# Side-chain changes in a minibinder designed against a CdiI immunity domain protein

The starting design is a helical minibinder of 89 residues, directed at a CdiI immunity protein domain-containing protein from Actinopolyspora.

Target sequence: MNEENAFETRFREAQLEDGHWRTASTDDYLAMWRELVALCEDGYDDITDEYEFDLQARDALEIALNDPALNEHEEISELRARVFEIDARIRDILCDHPVKNPDSHPWWNCYIPRFGRRDFAEDVYSRYGLSIRIVD

Starting design: MSRKAERRRERMAYAAEYLEEYFAGDPRYRSLFDRLVEPAPENRELRRLLYELVNFIKRNGSRGRRKSRELRDFLRRFFSFLRRFVRRR

The two are predicted to dock like this:
């Protein structure tokens, strides 16, 4: 019941090679990404530093999607589809104006949701000079 | 505990585990770090510094993470700053 298949084994190895200190399963990172997106849809409620920390789940998934060895496994197509489904949800709510250079940062780290709870919105303004809608 | 506080605690636990190698064998640093992971609103600046530390270590990767003079200097300044905040609590 606790056996890890070859896909998950390579996934963990790819995370460690990239310098991630701690790894989790593909399902765990998908759950973390899905939870962050759901929170953004409801209105992200913490400061930008914690938002950027939370984005690491999507970074971890990208490492896997770009790994040559994982791309030889049949499971990669399902992982990509699940990631892109969640991506589509958050892409719908991001501002059009980037807060980091899109040429050197991934899109999830360049754009800020166009609304959020008061703490987030105030910190976005303080850090980036960008006004987003406050939801209560 | 609120869900927001739970998320903060999880992030601090991750950061603590990420930095565990450096803190091993020095209860002085471990005690201070353990207090940092407890959520409190006044710790916002300490949380920002912790995230900067994690990002600094990731940026320096395997190239000398444990023994880098720059990392040791950063940690020294970080824990000096942290002591001030812990005393205020």
């Amino acid at each position: 019941m606790n056996e890890e298949n070859a896909f998950e084994t390579r996934f963990r190895e790819a995370q460690l090679e990239d310098g991630h200190w701690r790894t989790a399963s593909t399902d765990d990172y998908l759950a973390m990404w899905r939870e962050l997106v759901a929170l953004c849809e409801d209105g992200y409620d913490d400061i930008t530093d914690e938002y950027e920390f939370d984005l690491q789940a999507r970074d971890a998934l990208e490492i896997a999607l770009n790994d040559p060895a994982l791309n030889e496994h049949e499971e990669i197509s399902e992982l990509r589809a699940r990631v892109f489904e969640i991506d589509a949800r958050i892409r719908d709510i991001l501002c059009d104006h980037p807060v980091k250079n899109p040429d050197s940062h991934p899109w999830w780290n360049c754009y800020i949701p166009r609304f959020g709870r008061r703490d987030f919105a105030e910190d976005v303004y303080s850090r980036y000079g960008l006004s987003i809608r406050i939801v209560d | 505990m609120s869900r927001k506080a739970e998320r903060r605690r999880e992030r601090m636990a991750y950061a603590a585990e990420y930095l565990e190698e450096y803190f091993a064998g020095d209860p002085r640093y471990r005690s201070l770090f353990d207090r940092l992971v407890e959520p409190a609103p006044e710790n916002r600046e300490l949380r920002r510094l912790l995230y900067e530390l994690v990002n600094f270590i990731k940026r320096n990767g395997s190239r000398g993470r444990r023994k880098s003079r720059e990392l040791r200097d950063f940690l020294r300044r970080f824990f000096s700053f942290l002591r001030r905040f812990v005393r205020r609590r």

Every structure and outcome described here reflects a computed view of the interface, and none comes from a laboratory measurement.

The binder lays helices 1 and 3 against a largely acidic surface. From helix 1, K4, R7, R8 and R11 reach toward target D45, D46, E50 and D54, while Y14 and Y18 meet target F53 and W21, respectively. From helix 3, R48 and Y51 cover target I47, D49, E50 and F53. Each new design derives from the best so far, called the incumbent, and its changes carry forward only if it takes that place.

## R7D

With R7D, predicted binding weakens sharply. In the incumbent, R7 on helix 1 rests against target L39 and forms a salt bridge with target D45, whereas the variant cannot be placed reliably. Aspartate is shorter and opposite in charge, so it probably turns an attraction into a repulsion.

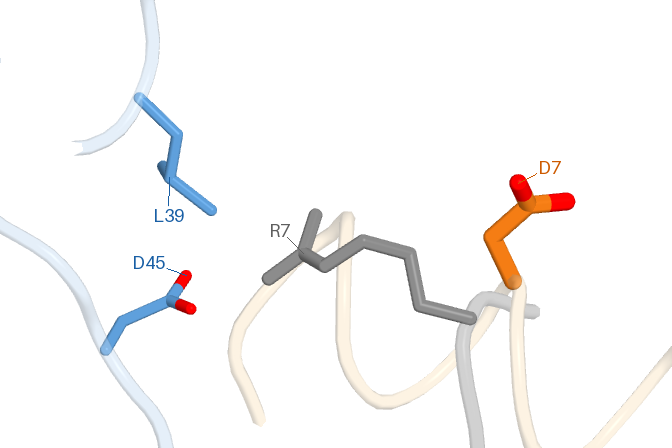
R7D is shown beside target L39 and D45, with the old side chain in gray, the new one in orange and target residues in blue. Each close-up shows one of several predicted models, with close polar atoms joined by dashes; a bond that most other predictions lack is treated as absent in the text.

## R3K

The R3K variant is predicted to bind about as well as the incumbent, which stays. Binder R3 only grazes target E35, and lysine finds no lasting partner. A change that preserves charge at the rim of the interface plausibly has little to disturb.

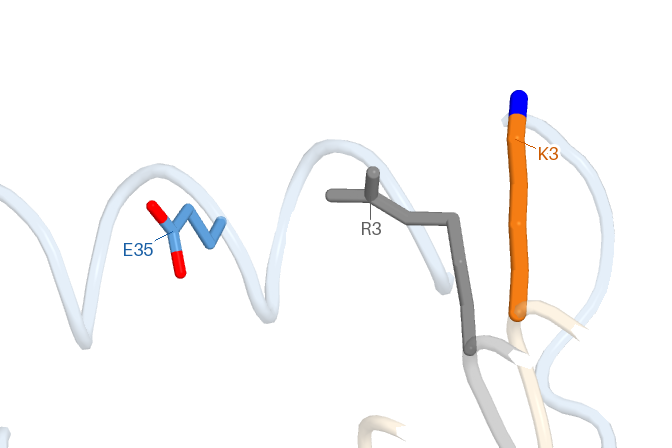
R3K is shown near target E35.

## Y18F

Once Y18F is introduced, the modelled interaction persists essentially unaltered, and the change is not adopted. Either ring on helix 1 lies against target W21, which suggests that the tyrosine hydroxyl is dispensable in this setting.

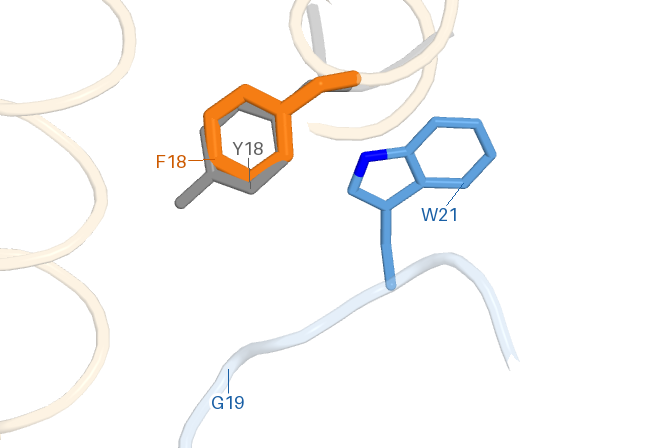
Y18F is shown with target G19 and W21.

## R7V, R48N and Y51N

With R7V, R48N and Y51N, computed binding falls steeply, and no dependable bound arrangement remains. Besides the R7 bridge to target D45, the incumbent has R48 paired with target D49 and D123, and Y51 spread over target D49, E50 and F53. Short, neutral replacements probably lack the reach and charge for these roles, although their separate costs are unknown.

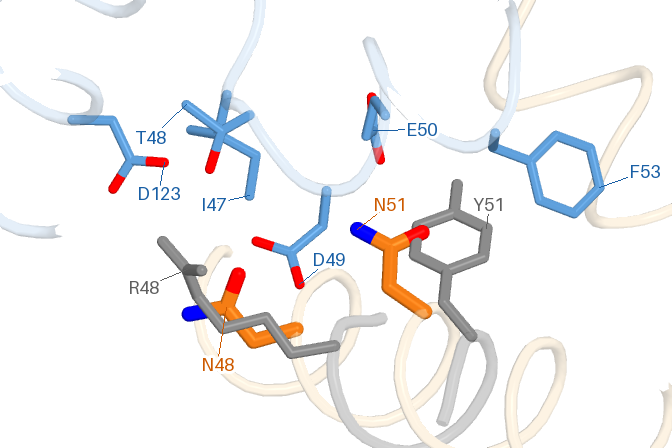
R48N and Y51N are laid onto the earlier design's pose, near target I47, D49, E50, F53 and D123.

## R7M

Built from the same incumbent, the R7M variant is the weaker binder in prediction, and its placement is uncertain. Methionine could in principle retain the nonpolar contact with target L39, but it cannot form a salt bridge with target D45. The penalty is milder than for R7D, consistent with removal of the charge costing less than its reversal.

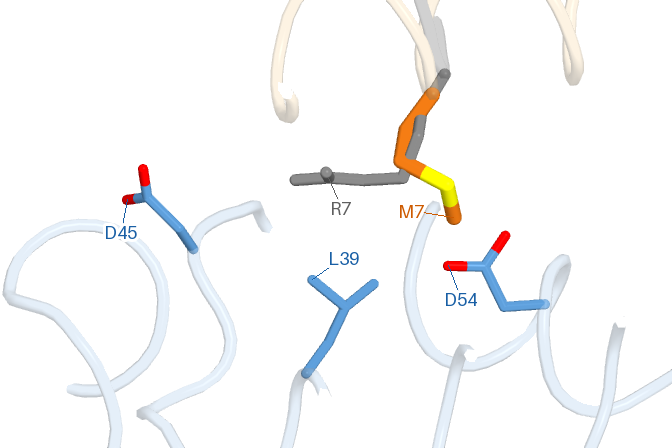
R7M is shown with target L39, D45 and D54.

## K4Q, Y14S and R44M

Once K4Q, Y14S and R44M are introduced, the predicted interaction weakens. In the incumbent, K4 hydrogen bonds to the backbone of target D45 and pairs with target D119, Y14 touches target F53, and R44 touches target I47. The variant gives up positive charge and an aromatic ring together, and its position is too uncertain to show which loss matters.

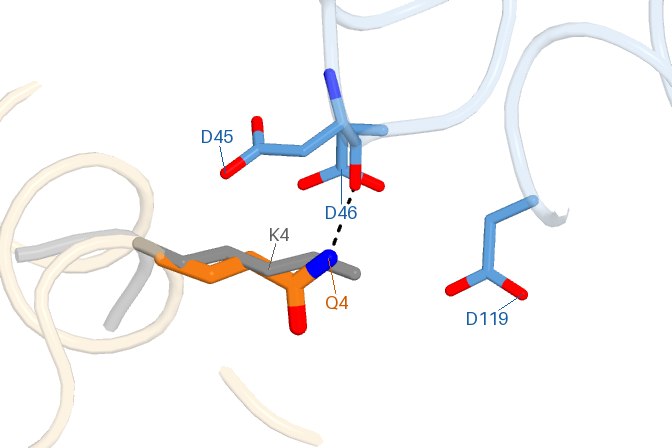
K4Q is shown with target D45, D46 and D119.

## R8K, R11Y and Y51F

With R8K, R11Y and Y51F, expected binding is far weaker, and the binder has no settled position. The incumbent's R8 pairs with target D46, while R11 bridges target D46, E50 and D54 and hydrogen bonds to target Y44. A neutral ring among those carboxylates is a plausible cause, but Y51F also removes the hydroxyl that can bond to target E50, and no change is isolated.

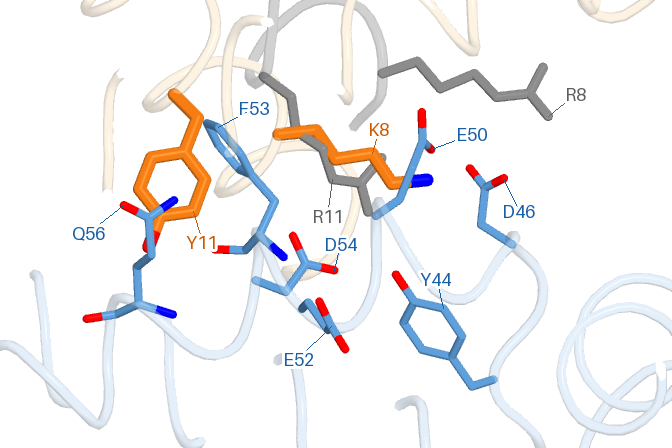
R11Y and R8K are laid onto the earlier design's pose, near target Y44, D46, E50, F53 and D54.

## R8H, R11K and D73E

The variant carrying R8H, R11K and D73E is modelled as a weaker binder than the incumbent. Histidine, shorter than arginine and mostly neutral, loses the bridge from position 8 to target D46. K11 also lets go of target D46, though it retains target Y44, E50, F53 and D54, and binder R47 parts from target E50. Position 73, on helix 4, makes no stable target contact in either form.

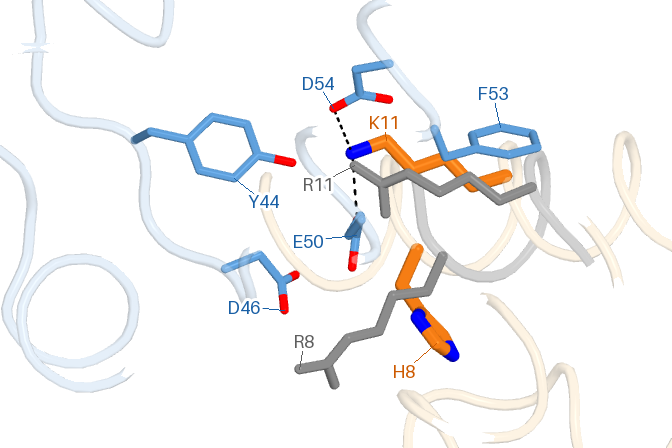
R11K and R8H are shown with target Y44, D46, E50, F53 and D54.

## R11K

Once R11K is introduced alone, the predicted interaction strengthens, and this design becomes the incumbent. Lysine keeps the bridges to target E50 and D54 but releases target Y44, D46 and F53. Elsewhere, binder E17 reaches target W21, binder R44 pairs with target D119, and binder N55 bonds to the backbone of target D49, while some other contacts lapse. The smaller cation may let the helices settle differently. By comparison, the preceding design's loss appears to come from R8H or D73E, more probably R8H, which lies at the interface.

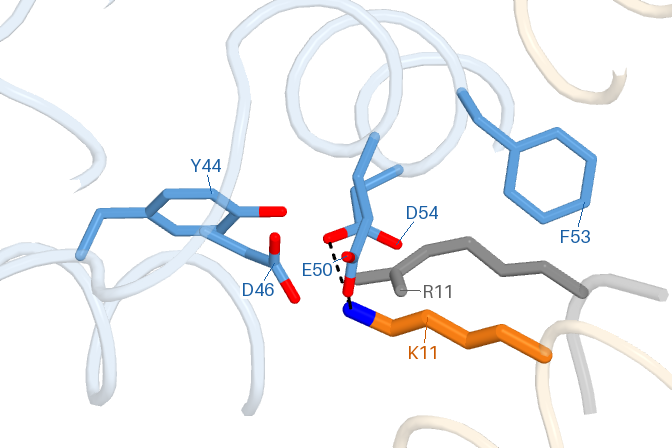
R11K is shown with target Y44, D46, E50, F53 and D54.

## K11I

With K11I, predicted binding weakens greatly, and no reliable complex emerges. Isoleucine is branched and nonpolar, so it cannot reproduce the lysine's bridges to target E50 and D54. These carboxylates appear to need a positive partner.

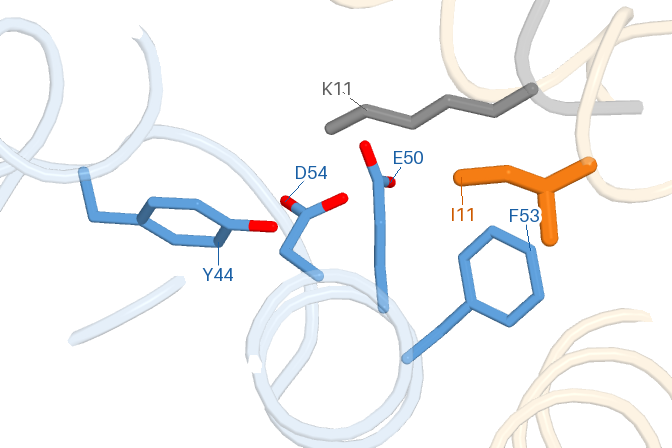
K11I is laid onto the earlier design's pose, near target Y44, E50, F53 and D54.

## Y14W, V54A and N55V

The variant with Y14W, V54A and N55V is computed to be much the weaker binder, with no trustworthy placement. In the incumbent, Y14 lies against target R22 and F53, V54 also touches target F53, and N55 bonds to the backbone of target D49. The larger ring, the shortened side chain and the missing amide could each contribute, and this design cannot separate them.

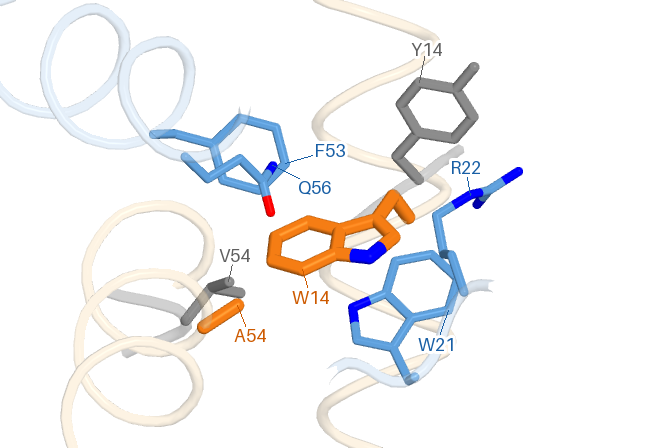
Y14W and V54A are laid onto the earlier design's pose, near target W21, R22, F53 and Q56.

## K4A

Once K4A is introduced, the modelled interaction weakens. Alanine near the start of helix 1 touches target D46 but loses the lysine's hydrogen bond to the backbone of target D45. The binder shifts, and its R44 exchanges target D119 for target D49. The long lysine therefore seems to hold this end of the helix in register.

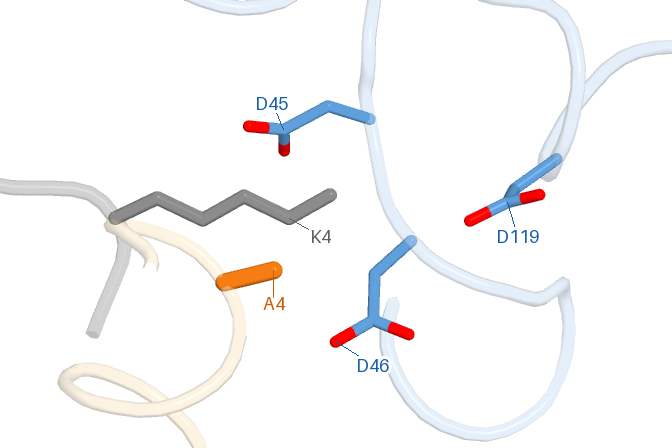
K4A is shown with target D45, D46 and D119.

## R8L, Y14F and N55E

With R8L, Y14F and N55E, expected binding drops severely, and the binder's position becomes indeterminate. Leucine cannot maintain the R8 bridge to target D46, and glutamate brings negative charge to where N55 meets target D49. Both seem likelier causes than Y14F, which preserves a ring for target R22 and F53, but the changes are not tested apart.

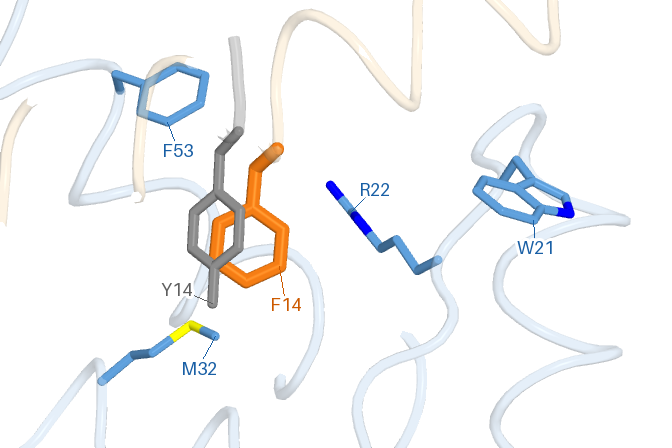
Y14F is shown with target W21, R22, M32 and F53.

## Y18F, Y51N and R59T

The variant combining Y18F, Y51N and R59T is predicted to bind far more weakly, and it adopts no clear arrangement. Y18F, beside target W21, is tolerated in the starting design. Suspicion thus falls on helix 3, which loses both the Y51 ring over target D49, E50 and F53 and the R59 charge paired with target E52.

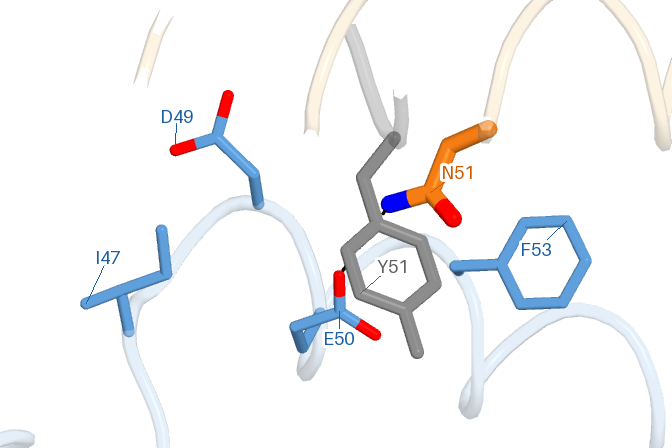
Y51N is shown with target I47, D49, E50 and F53.

## K11R, Y14F and Y18L

Once K11R, Y14F and Y18L are introduced, the computed interaction weakens. Arginine recovers its original contacts, including target Y44 and D46, and F14 still meets target R22 and F53, but L18 leaves target W21 for target H20. Undoing R11K may suffice to explain the loss, although the other changes could add to it. A wider contact network at one position evidently does not ensure a better design.

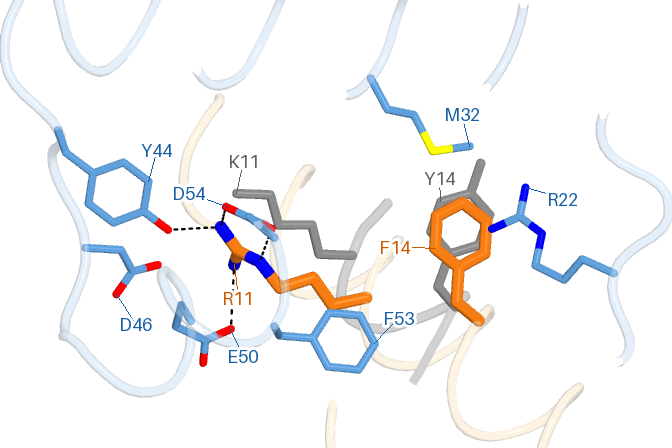
K11R and Y14F are shown with target R22, Y44, D46, E50, F53 and D54.

## Y18F, E21S and Y51R

With Y18F, E21S and Y51R, predicted binding declines drastically, leaving no credible placement. Binder E21 only brushes target W21, and F18 preserves a ring, so Y51R is the likeliest cause, though unproven. Despite the acidity of target D49 and E50, this site may need a flat aromatic surface more than another cation.

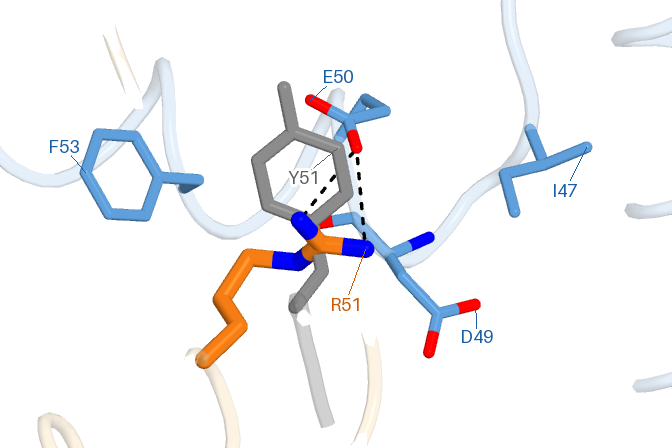
Y51R is shown with target I47, D49, E50 and F53.

## Y14W, N55V and K58L

The variant with Y14W, N55V and K58L is predicted to be the stronger binder, and it becomes the incumbent. Position 14 moves from target R22 and F53 to target W21. V55 trades the backbone hydrogen bond at target D49 for packing against target F53, and L58 keeps target Q56 while adding target H20. Binder Y51 also regains its hydrogen bond to target E50, while binder R44 parts from target D119.

Better nonpolar coverage of the target's rings is a reasonable explanation. Since Y14W and N55V fare badly alongside V54A, the difference lies in retaining V54, adding L58, or both.

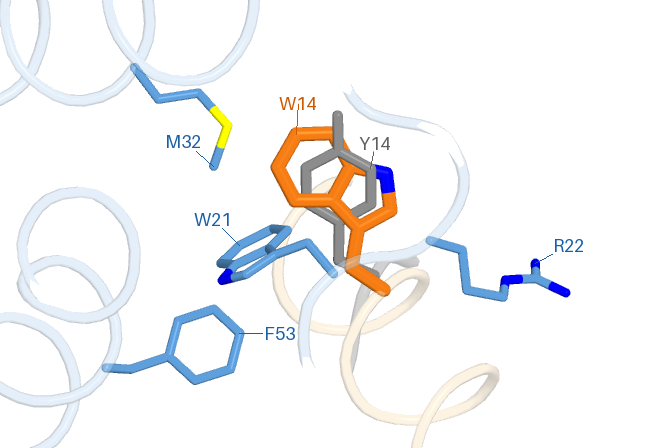
Y14W is shown with target W21, R22, M32 and F53.

## R59E

Once R59E is introduced, the modelled interaction weakens greatly. On helix 3, R59 bridges target E52 and D59, despite lying near the like charge of target K100. Glutamate forfeits those bridges and only skims target N109, and new bridges from binder R44 and R47 do not compensate. The target's acids appear to matter more here than its lysine.

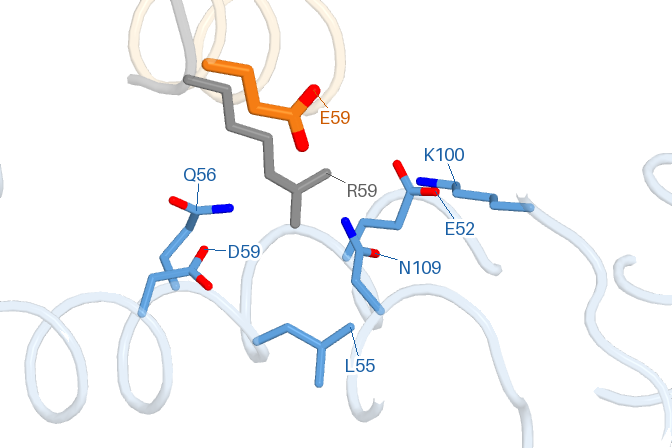
R59E is shown with target E52, D59, K100 and N109.

## The final design

The best design carries R11K, Y14W, N55V and K58L. It is predicted to bind far better than the starting design, and its interface is modelled with confidence.

Final sequence: MSRKAERRREKMAWAAEYLEEYFAGDPRYRSLFDRLVEPAPENRELRRLLYELVVFILRNGSRGRRKSRELRDFLRRFFSFLRRFVRRR

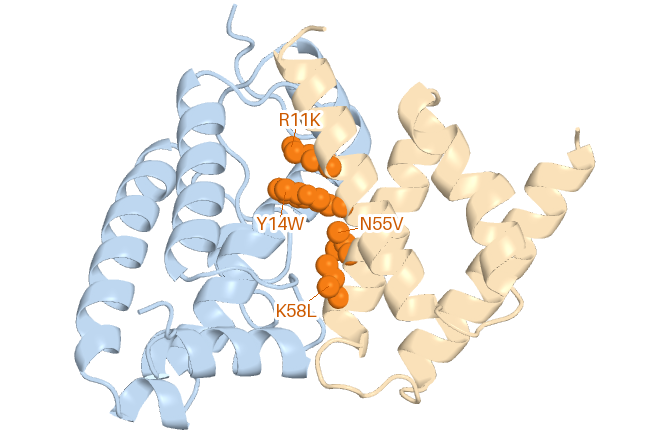
The whole final complex is shown with the target in pale blue, the binder in pale orange and the side chains that differ from the start as orange spheres.

## What the target wants from a binder

The predictions favor long, positive side chains facing the target's acids. Single changes support K4 at target D45, R7 at target L39 and D45, lysine ahead of arginine at position 11 for target E50 and D54, and R59 at target E52 and D59. Binder R8 and R48 fit the same pattern, though their evidence comes from combined changes.

Around target H20, W21 and F53, the predictions favor aromatic and nonpolar packing: rings at binder positions 18 and 51, valine at 54, and W14, V55 and L58 as a set. They disfavor acids at binder positions 7 and 59, the nonpolar replacements tried at 4, 7 and 11, and combinations that replace Y51 or shorten V54. Positive charge appears most useful where it has a specific carboxylate partner, with the neighboring rings of the target covered by close packing.